Student: The target is a CSD domain-containing protein from Lentilactobacillus: MLKGTIKSYNSKNAFGFIKQEAGEDLFFFKNAFPEDQYHRIQENAKVTYVVVEGQKGPQAAKAQIED

The starting antibody Fv, numbered sequentially along each chain, is: VH: QVQLVQSGAEVKKPGSSVKVSCKASGGDFDWNYIIWVRQAPGQGLEWMGRIIPVLDRTNYAQKFQGRVTITADKSTTTAYMELSSLRSEDTAVYYCAREQYEDGYWITEDWGQGTLVTVSS VL: DIQMTQSPSTLSASVGDRVTITCRASQSVGDDLAWYQQKPGKAPKLLIYKADNLQSGVPSRFSGSGSGTEFTLTISSLQPDDFATYYCQQDARLVSTFGQGTKLEIK

In silico complex, binder last:
Amino acid sequence: MLKGTIKSYNSKNAFGFIKQEAGEDLFFFKNAFPEDQYHRIQENAKVTYVVVEGQKGPQAAKAQIED
Amino acid sequence: QVQLVQSGAEVKKPGSSVKVSCKASGGDFDWNYIIWVRQAPGQGLEWMGRIIPVLDRTNYAQKFQGRVTITADKSTTTAYMELSSLRSEDTAVYYCAREQYEDGYWITEDWGQGTLVTVSS
Amino acid sequence: DIQMTQSPSTLSASVGDRVTITCRASQSVGDDLAWYQQKPGKAPKLLIYKADNLQSGVPSRFSGSGSGTEFTLTISSLQPDDFATYYCQQDARLVSTFGQGTKLEIK
């Protein structure tokens, strides 16, 4: 599991970006998170995740809000 | 309804640069890709590159890497494509288009009117 | 960059014909393929996205199929408005590419 923070999120479009510890900002879609965490998806949230290949390149999967 | 309005036609000399603008109205400019596509006379569509303004992140086709620069100004909802070291082969209509994420899919539906750039000595 | 090859390059057909246009990718693109129609002097118009999804407002005589490296666009009964050039586009990588186009002409 990698660690990062949510850099930006647009709830209307249901996607955003994670600031990774290393590398470029990473795409995530709302559905990378468990449904019971959707209301916690916001800028500066601490997250854990894995990287998978998506349509636009690397994206987050199996994401979890920490704390 | 999104509209993309591009700058007017240009005539350029070989070796110069051109910068085409694409003003978006409507939609959520920062969170959509703006892609640039060109079409030489009588030829097919050629994908050049894209930008997503919220990150200022670009991707360029290998053919244009080093010659193309795509930028966005979020305050004016305007994207720009600059192509340098122009040659006669760069004579084409240049389109911008908006790619949006809709219901789990990225789609490219909205297109600008096109900008004719003519490169001649 | 992934190369996209369309066939045929030019197709002559009559109103009422069933028309099939093929697009082949040099590497798998999954289902990240779109089809566009373009008429002279106009910007392209999206017909099909994600290989087989019909864009809103596009007539049901248009359909798409395929996955991986082989894709088809089918017009089940050609209408006068359908004479145009058709392009496929892959969008499965950081860099997208178009096919070279298929011009559909009246016979």

Tutor: All structures and outcomes here are computed predictions, and none is confirmed by experiment.

Student: VH Tyr101 rests against the target's Phe15 and Phe29. How would binding shift with phenylalanine in its place?

Tutor: It is predicted to strengthen, making this the incumbent, the design that later changes build on. The ring now also meets target Phe27, and shedding the hydroxyl probably suits this nonpolar cluster. Elsewhere, contacts with target Gln55 grow, while VH Trp31 and VH Ile52 lose some packing.

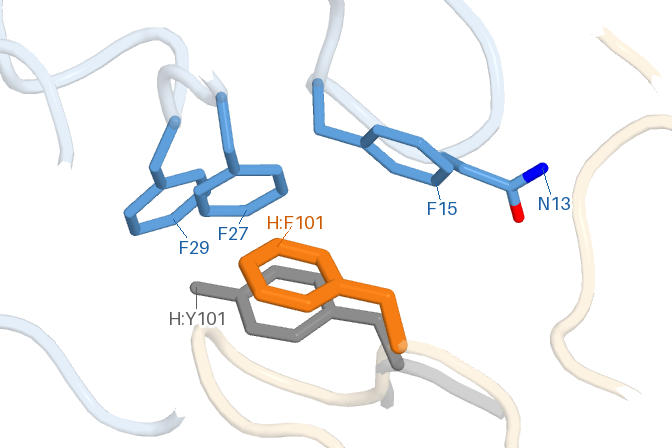
Phenylalanine (orange) in place of VH Tyr101 (gray), with target Asn13, Phe15, Phe27 and Phe29 (blue). Here and below, any dashes link polar atoms that lie close in one sampled model; the description keeps to bonds found in a majority of the models.

Student: Next come arginine in place of VH Tyr33, leucine in place of VH Phe101 and valine in place of VL Ala92. The originals touch target Lys56, the phenylalanine cluster and the Gln55 backbone, respectively. Good idea or bad?

Tutor: Bad; predicted binding drops sharply. No reliable pose emerges, so contacts cannot tell us which change is responsible.

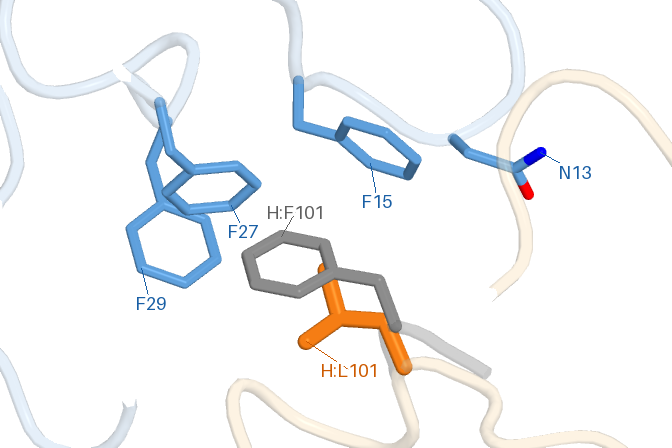
Leucine in place of VH Phe101, with target Phe15, Phe27 and Phe29.

Student: VH Trp31 lies across target Ser8, Tyr9, Asn10 and Phe15, VL Ala92 bonds to target Gln55, and VL Leu94 grazes target Lys56. How do leucine, isoleucine and phenylalanine in their respective places alter the interaction?

Tutor: The modelled interaction is greatly diminished, and the pose is uncertain. Losing the broad tryptophan ring may matter, but this step cannot isolate it.

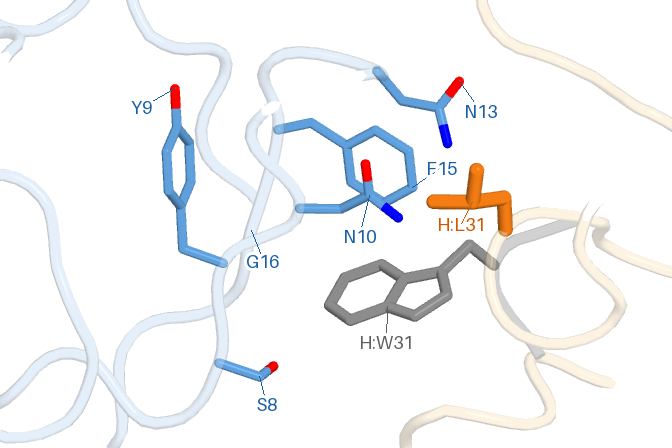
Leucine in place of VH Trp31, overlaid on the earlier pose, with target Ser8, Tyr9, Asn10 and Phe15.

Student: How does tyrosine look in place of VL Asp32, which sits against target Gln55?

Tutor: Unremarkable, with predicted binding about the same, so the incumbent stays. The ring also reaches target Gly54, apparently to little benefit.

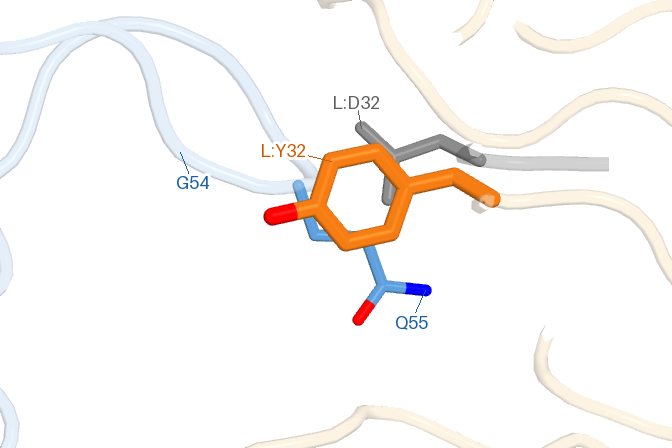
Tyrosine in place of VL Asp32, with target Gly54 and Gln55.

Student: Take tyrosine in place of VH Phe101 at the cluster, tryptophan in place of VL Asp32 beside target Gln55, and aspartate in place of VL Arg93, which skims target Gln55 to Gly57. Would that hurt the grip?

Tutor: Yes, it is expected to weaken. The tryptophan adds contact with target Gly54, but the tyrosine loses target Phe27. Undoing the first step plausibly contributes.

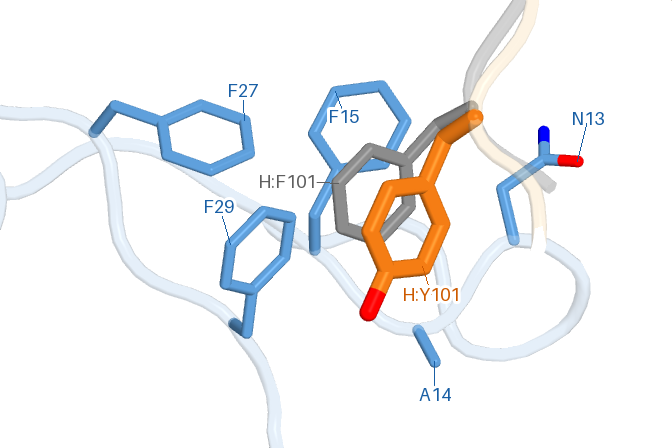
Tyrosine in place of VH Phe101, with target Phe15, Phe27 and Phe29.

Student: How would binding shift with just glycine in place of that loosely engaged VL Arg93?

Tutor: It strengthens in the prediction, and the change is kept. VL Gly93 takes over from VL Ala92 in hydrogen bonding to target Gln55, backbone to backbone. Glycine's flexibility may let the loop settle more comfortably.

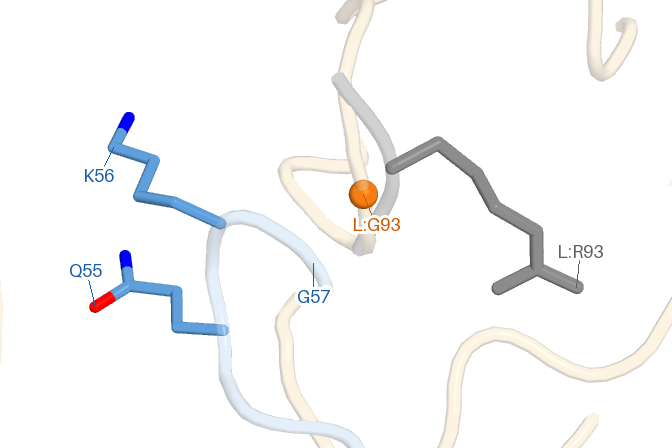
Glycine in place of VL Arg93, with target Gln55, Lys56 and Gly57.

Student: Now leucine in place of VH Asp103, which brushes target Phe29, plus glutamine in place of VL Asp32 and isoleucine in place of VL Gly93, both partners of target Gln55. Is that a good idea?

Tutor: No, computed affinity falls steeply. The glutamine preserves its contact, the leucine finds no steady partner, and the isoleucine loses the backbone bond. A branched residue may constrain that loop, though the causes are entangled.

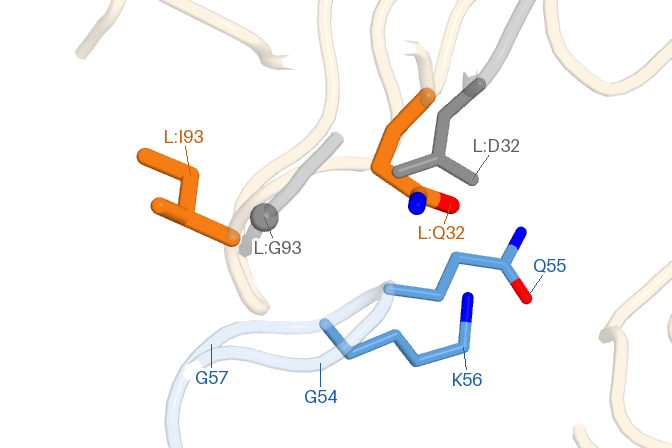
Isoleucine in place of VL Gly93 and glutamine in place of VL Asp32, with target Gly54 to Gly57.

Student: VH Tyr33 leans on target Lys56, and VH Tyr105 on target Gln55. What do histidine in place of the first and phenylalanine in place of the second do to the interaction?

Tutor: They greatly diminish it in the prediction. Without a dependable pose, the reason stays open.

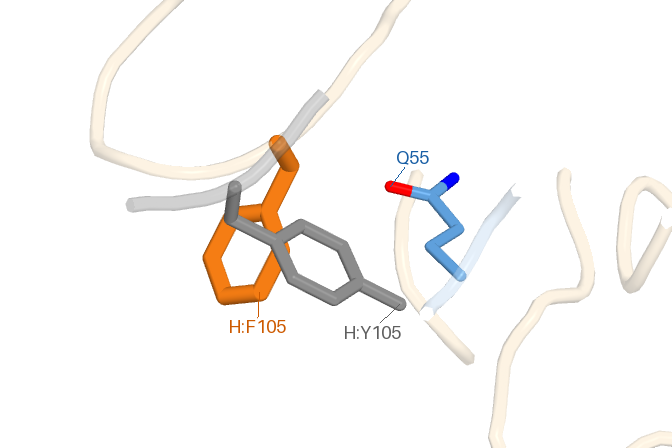
Phenylalanine in place of VH Tyr105, with target Gln55.

Student: How does arginine look in place of VL Leu94, which only grazes target Lys56?

Tutor: Poor; modelled binding deteriorates. The arginine forms a salt bridge with target Glu24 and meets Pro58, but the third VH loop loses contacts with target Phe27 and Gln55. Those losses may outweigh the gain.

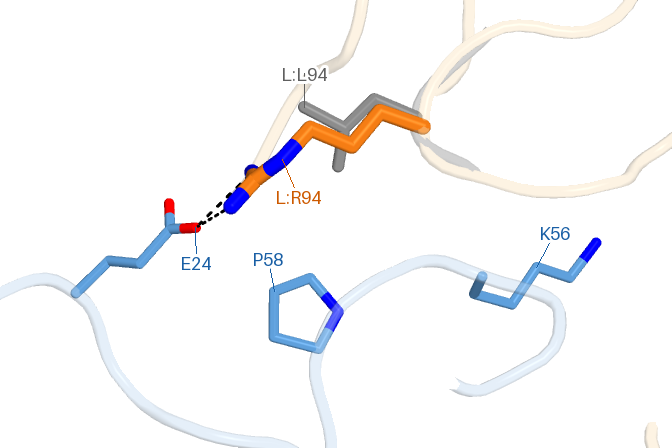
Arginine in place of VL Leu94, with target Glu24, Lys56 and Pro58.

Student: VH Arg57 makes a salt bridge with target Glu24 and a hydrogen bond to the target's Asp25 backbone. Would asparagine in its place hurt the grip?

Tutor: Yes, it is predicted to weaken greatly. The shorter, neutral side chain hardly reaches Glu24. Losing both links with nothing in return probably explains the drop.

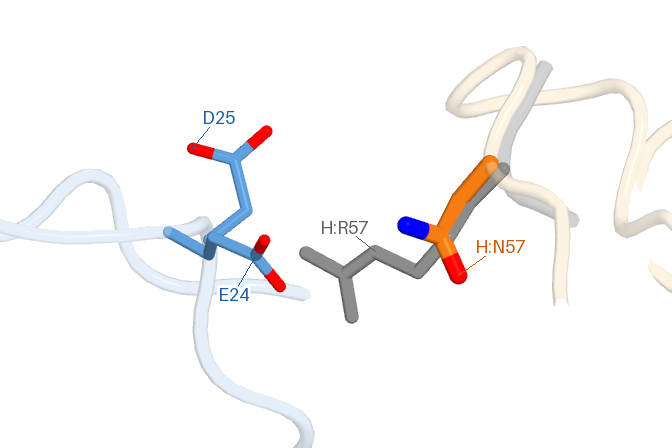
Asparagine in place of VH Arg57, with target Glu24 and Asp25.

Student: VH Gly104 sits at the fringe of target Phe29. How would binding shift with phenylalanine in its place?

Tutor: It is expected to weaken, although the ring lies against target Phe29 and Asn31. The contacts don't explain this; perhaps the loop needs glycine's freedom.

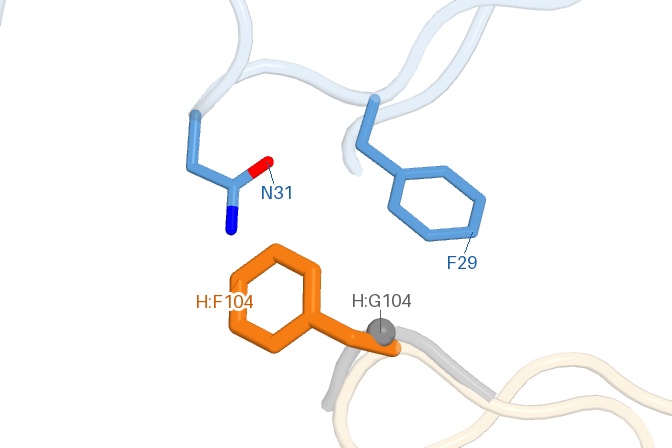
Phenylalanine in place of VH Gly104, with target Phe29 and Asn31.

Student: What about phenylalanine in place of VH Trp31, which currently covers target Ser8, Tyr9, Asn10, Phe15 and Phe17: good idea or bad?

Tutor: Bad; predicted affinity plunges. The smaller ring lets go of Ser8 and Phe17, and contacts with target Phe27 and Gln55 lapse elsewhere. This surface seems to need tryptophan's full breadth.

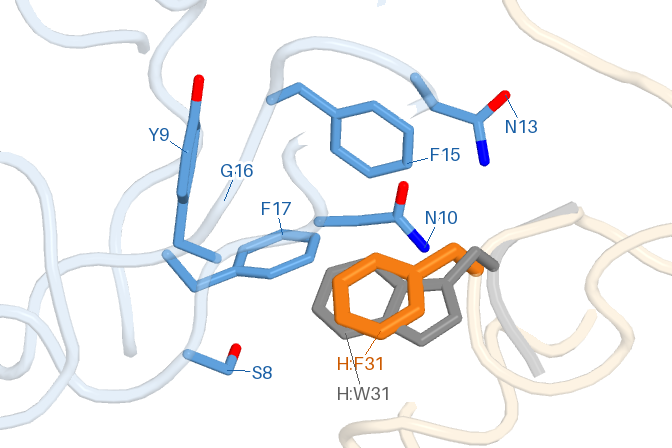
Phenylalanine in place of VH Trp31, with target Ser8, Tyr9, Asn10, Phe15 and Phe17.

Student: VH Leu55 contacts target Lys7, Phe17 and Asp25, while VL Ala92 now just brushes target Gln55. How do threonine in place of the leucine and arginine in place of the alanine alter the interaction?

Tutor: The computed interaction is enhanced, and both join the incumbent. The threonine retains only Phe17, and the arginine scarcely meets Gln55. VL Lys50 and VL Asp91 gain hydrogen bonds to Gln55, which may help, but other contacts fade and neither change can claim the credit.

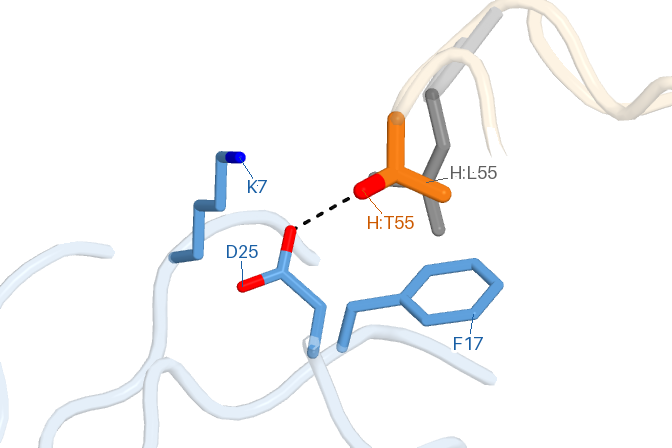
Threonine in place of VH Leu55, with target Lys7, Phe17 and Asp25.

Student: Next are glycine in place of VH Arg57, still paired with target Glu24, glutamate in place of VH Asp103 and tyrosine in place of VL Gly30. The latter two positions have no steady target contact. How does that look?

Tutor: Promising: predicted binding improves, and all three are kept. None of the new residues steadily touches the target, but VH Thr55 gains target Asp25, and VL Arg92 engages target Gly54 and the Glu53 backbone. Such indirect gains, absent with asparagine, may offset the lost salt bridge.

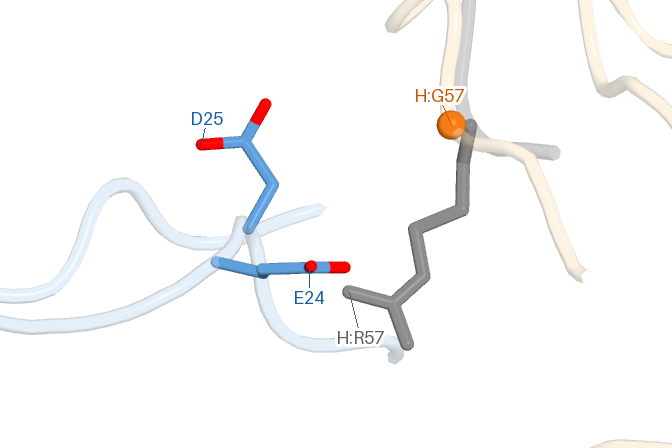
Glycine in place of VH Arg57, with target Glu24 and Asp25.

Student: Consider tyrosine in place of VH Trp31 on its broad patch, isoleucine in place of VH Tyr33 by target Lys56, and valine in place of VH Ile52 on target Phe17. Would the grip suffer?

Tutor: Yes, severely, by prediction, and no trustworthy pose results. Shrinking three contact residues together may remove too much packing.

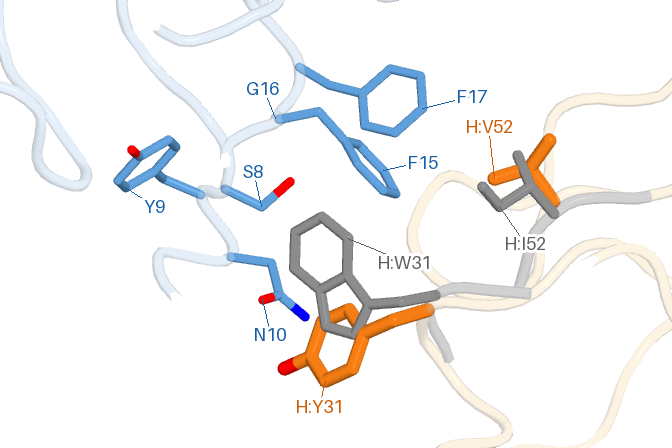
Tyrosine in place of VH Trp31 and valine in place of VH Ile52, overlaid on the earlier pose, with target Ser8 to Asn10 and Phe15 to Phe17.

Student: VH Arg50 lies against target Lys56 and bonds to its backbone despite their like charges, and VH Val54 touches target Phe17. How would binding shift with tyrosine and leucine in their respective places?

Tutor: It is predicted to weaken sharply. The leucine keeps Phe17, but the tyrosine hardly reaches Lys56, and hydrogen bonds shift elsewhere. Arginine's backbone bond may be worth the repulsion, though leucine's bulk could also hurt.

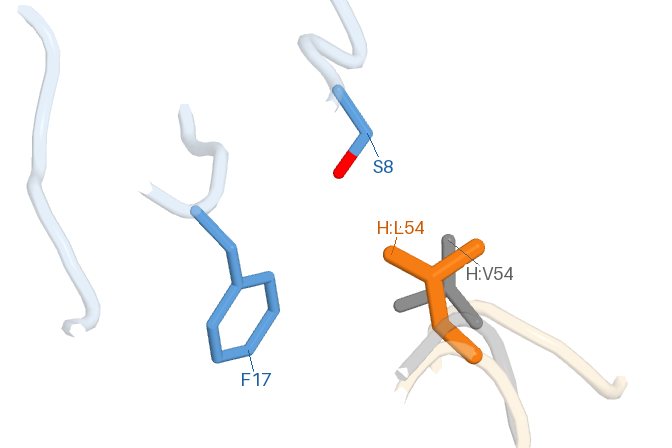
Leucine in place of VH Val54, with target Ser8 and Phe17.

Student: Is it a good idea to put methionine in place of VH Trp31, on that same broad patch, and valine in place of VH Phe101, on target Phe15 and Phe29?

Tutor: No, modelled binding drops a long way. The valine keeps both partners, while the methionine loses target Gly16 and Phe17. Neither is likely to match a flat ring against this aromatic surface, though their effects cannot be separated.

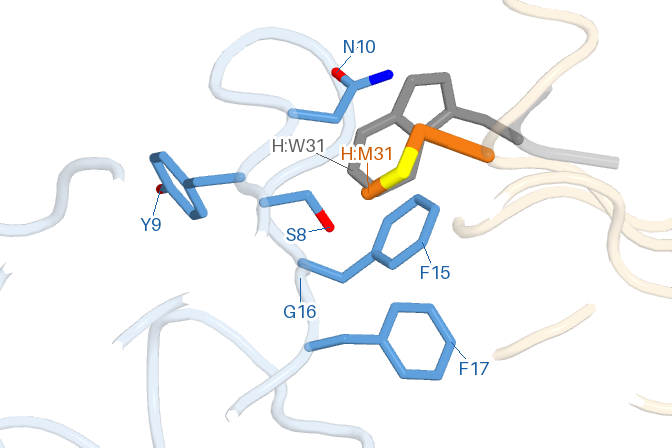
Methionine in place of VH Trp31, with target Ser8 to Asn10 and Phe15 to Phe17.

Student: How does aspartate in place of VH Tyr33, which flanks target Lys56, alter the interaction?

Tutor: The predicted interaction is greatly diminished. A salt bridge to Lys56 appears, but the ring's packing goes, as does the bond from VH Arg50 to that lysine's backbone. Another charge apparently cannot replace a ring along the lysine's hydrocarbon stem.

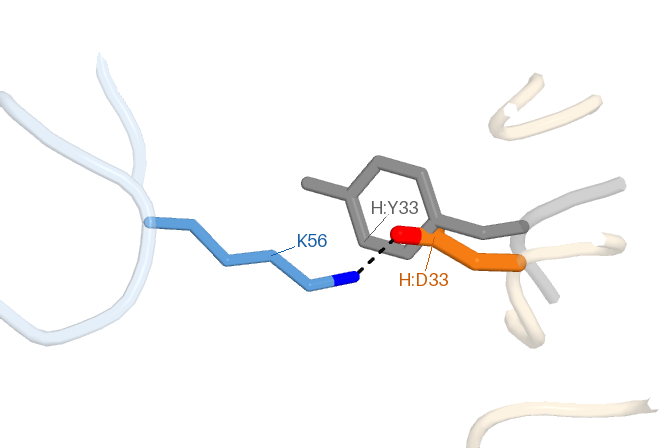
Aspartate in place of VH Tyr33, with target Lys56.

Student: Which design comes out best overall?

Tutor: The incumbent with VH Thr55, Gly57, Phe101 and Glu103, and VL Tyr30, Arg92 and Gly93. It is predicted to bind far better than the start, with a confidently modelled interface: VH: QVQLVQSGAEVKKPGSSVKVSCKASGGDFDWNYIIWVRQAPGQGLEWMGRIIPVTDGTNYAQKFQGRVTITADKSTTTAYMELSSLRSEDTAVYYCAREQFEEGYWITEDWGQGTLVTVSS VL: DIQMTQSPSTLSASVGDRVTITCRASQSVYDDLAWYQQKPGKAPKLLIYKADNLQSGVPSRFSGSGSGTEFTLTISSLQPDDFATYYCQQDRGLVSTFGQGTKLEIK

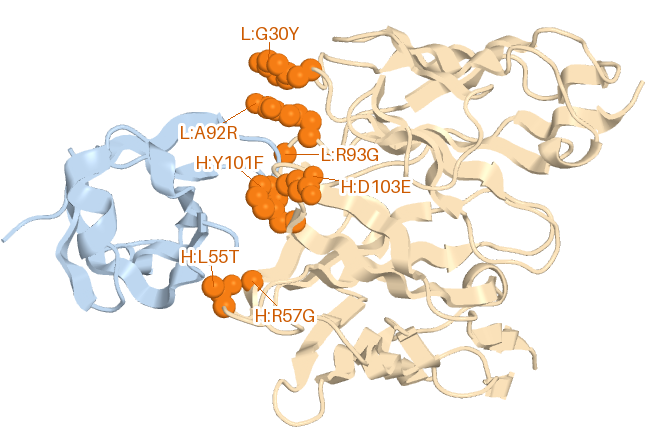
The final complex, with the target pale blue, the binder pale orange and side chains that differ from the start as orange spheres.

Student: What does this target want from a binder?

Tutor: The predictions favor rings against its aromatic face: tryptophan at VH 31, and phenylalanine over tyrosine at VH 101. VH Trp106 also sits there, though it is never varied.

Around target Lys56, they favor tyrosine at VH 33 and probably arginine at VH 50, with VH Glu99 and VL Asp91 supplying salt bridges. Along target Glu53 to Gln55, they favor hydrogen bonds to the backbone, from glycine at VL 93 and, less certainly, arginine at VL 92.

They disfavor shrinking VH Trp31, trading VH Tyr33 for a charge, adding bulk at VH Gly104, placing arginine at VL 94, and giving up VH Arg57 without gains elsewhere. A new salt bridge or extra contact counts for little when it unsettles the existing fit.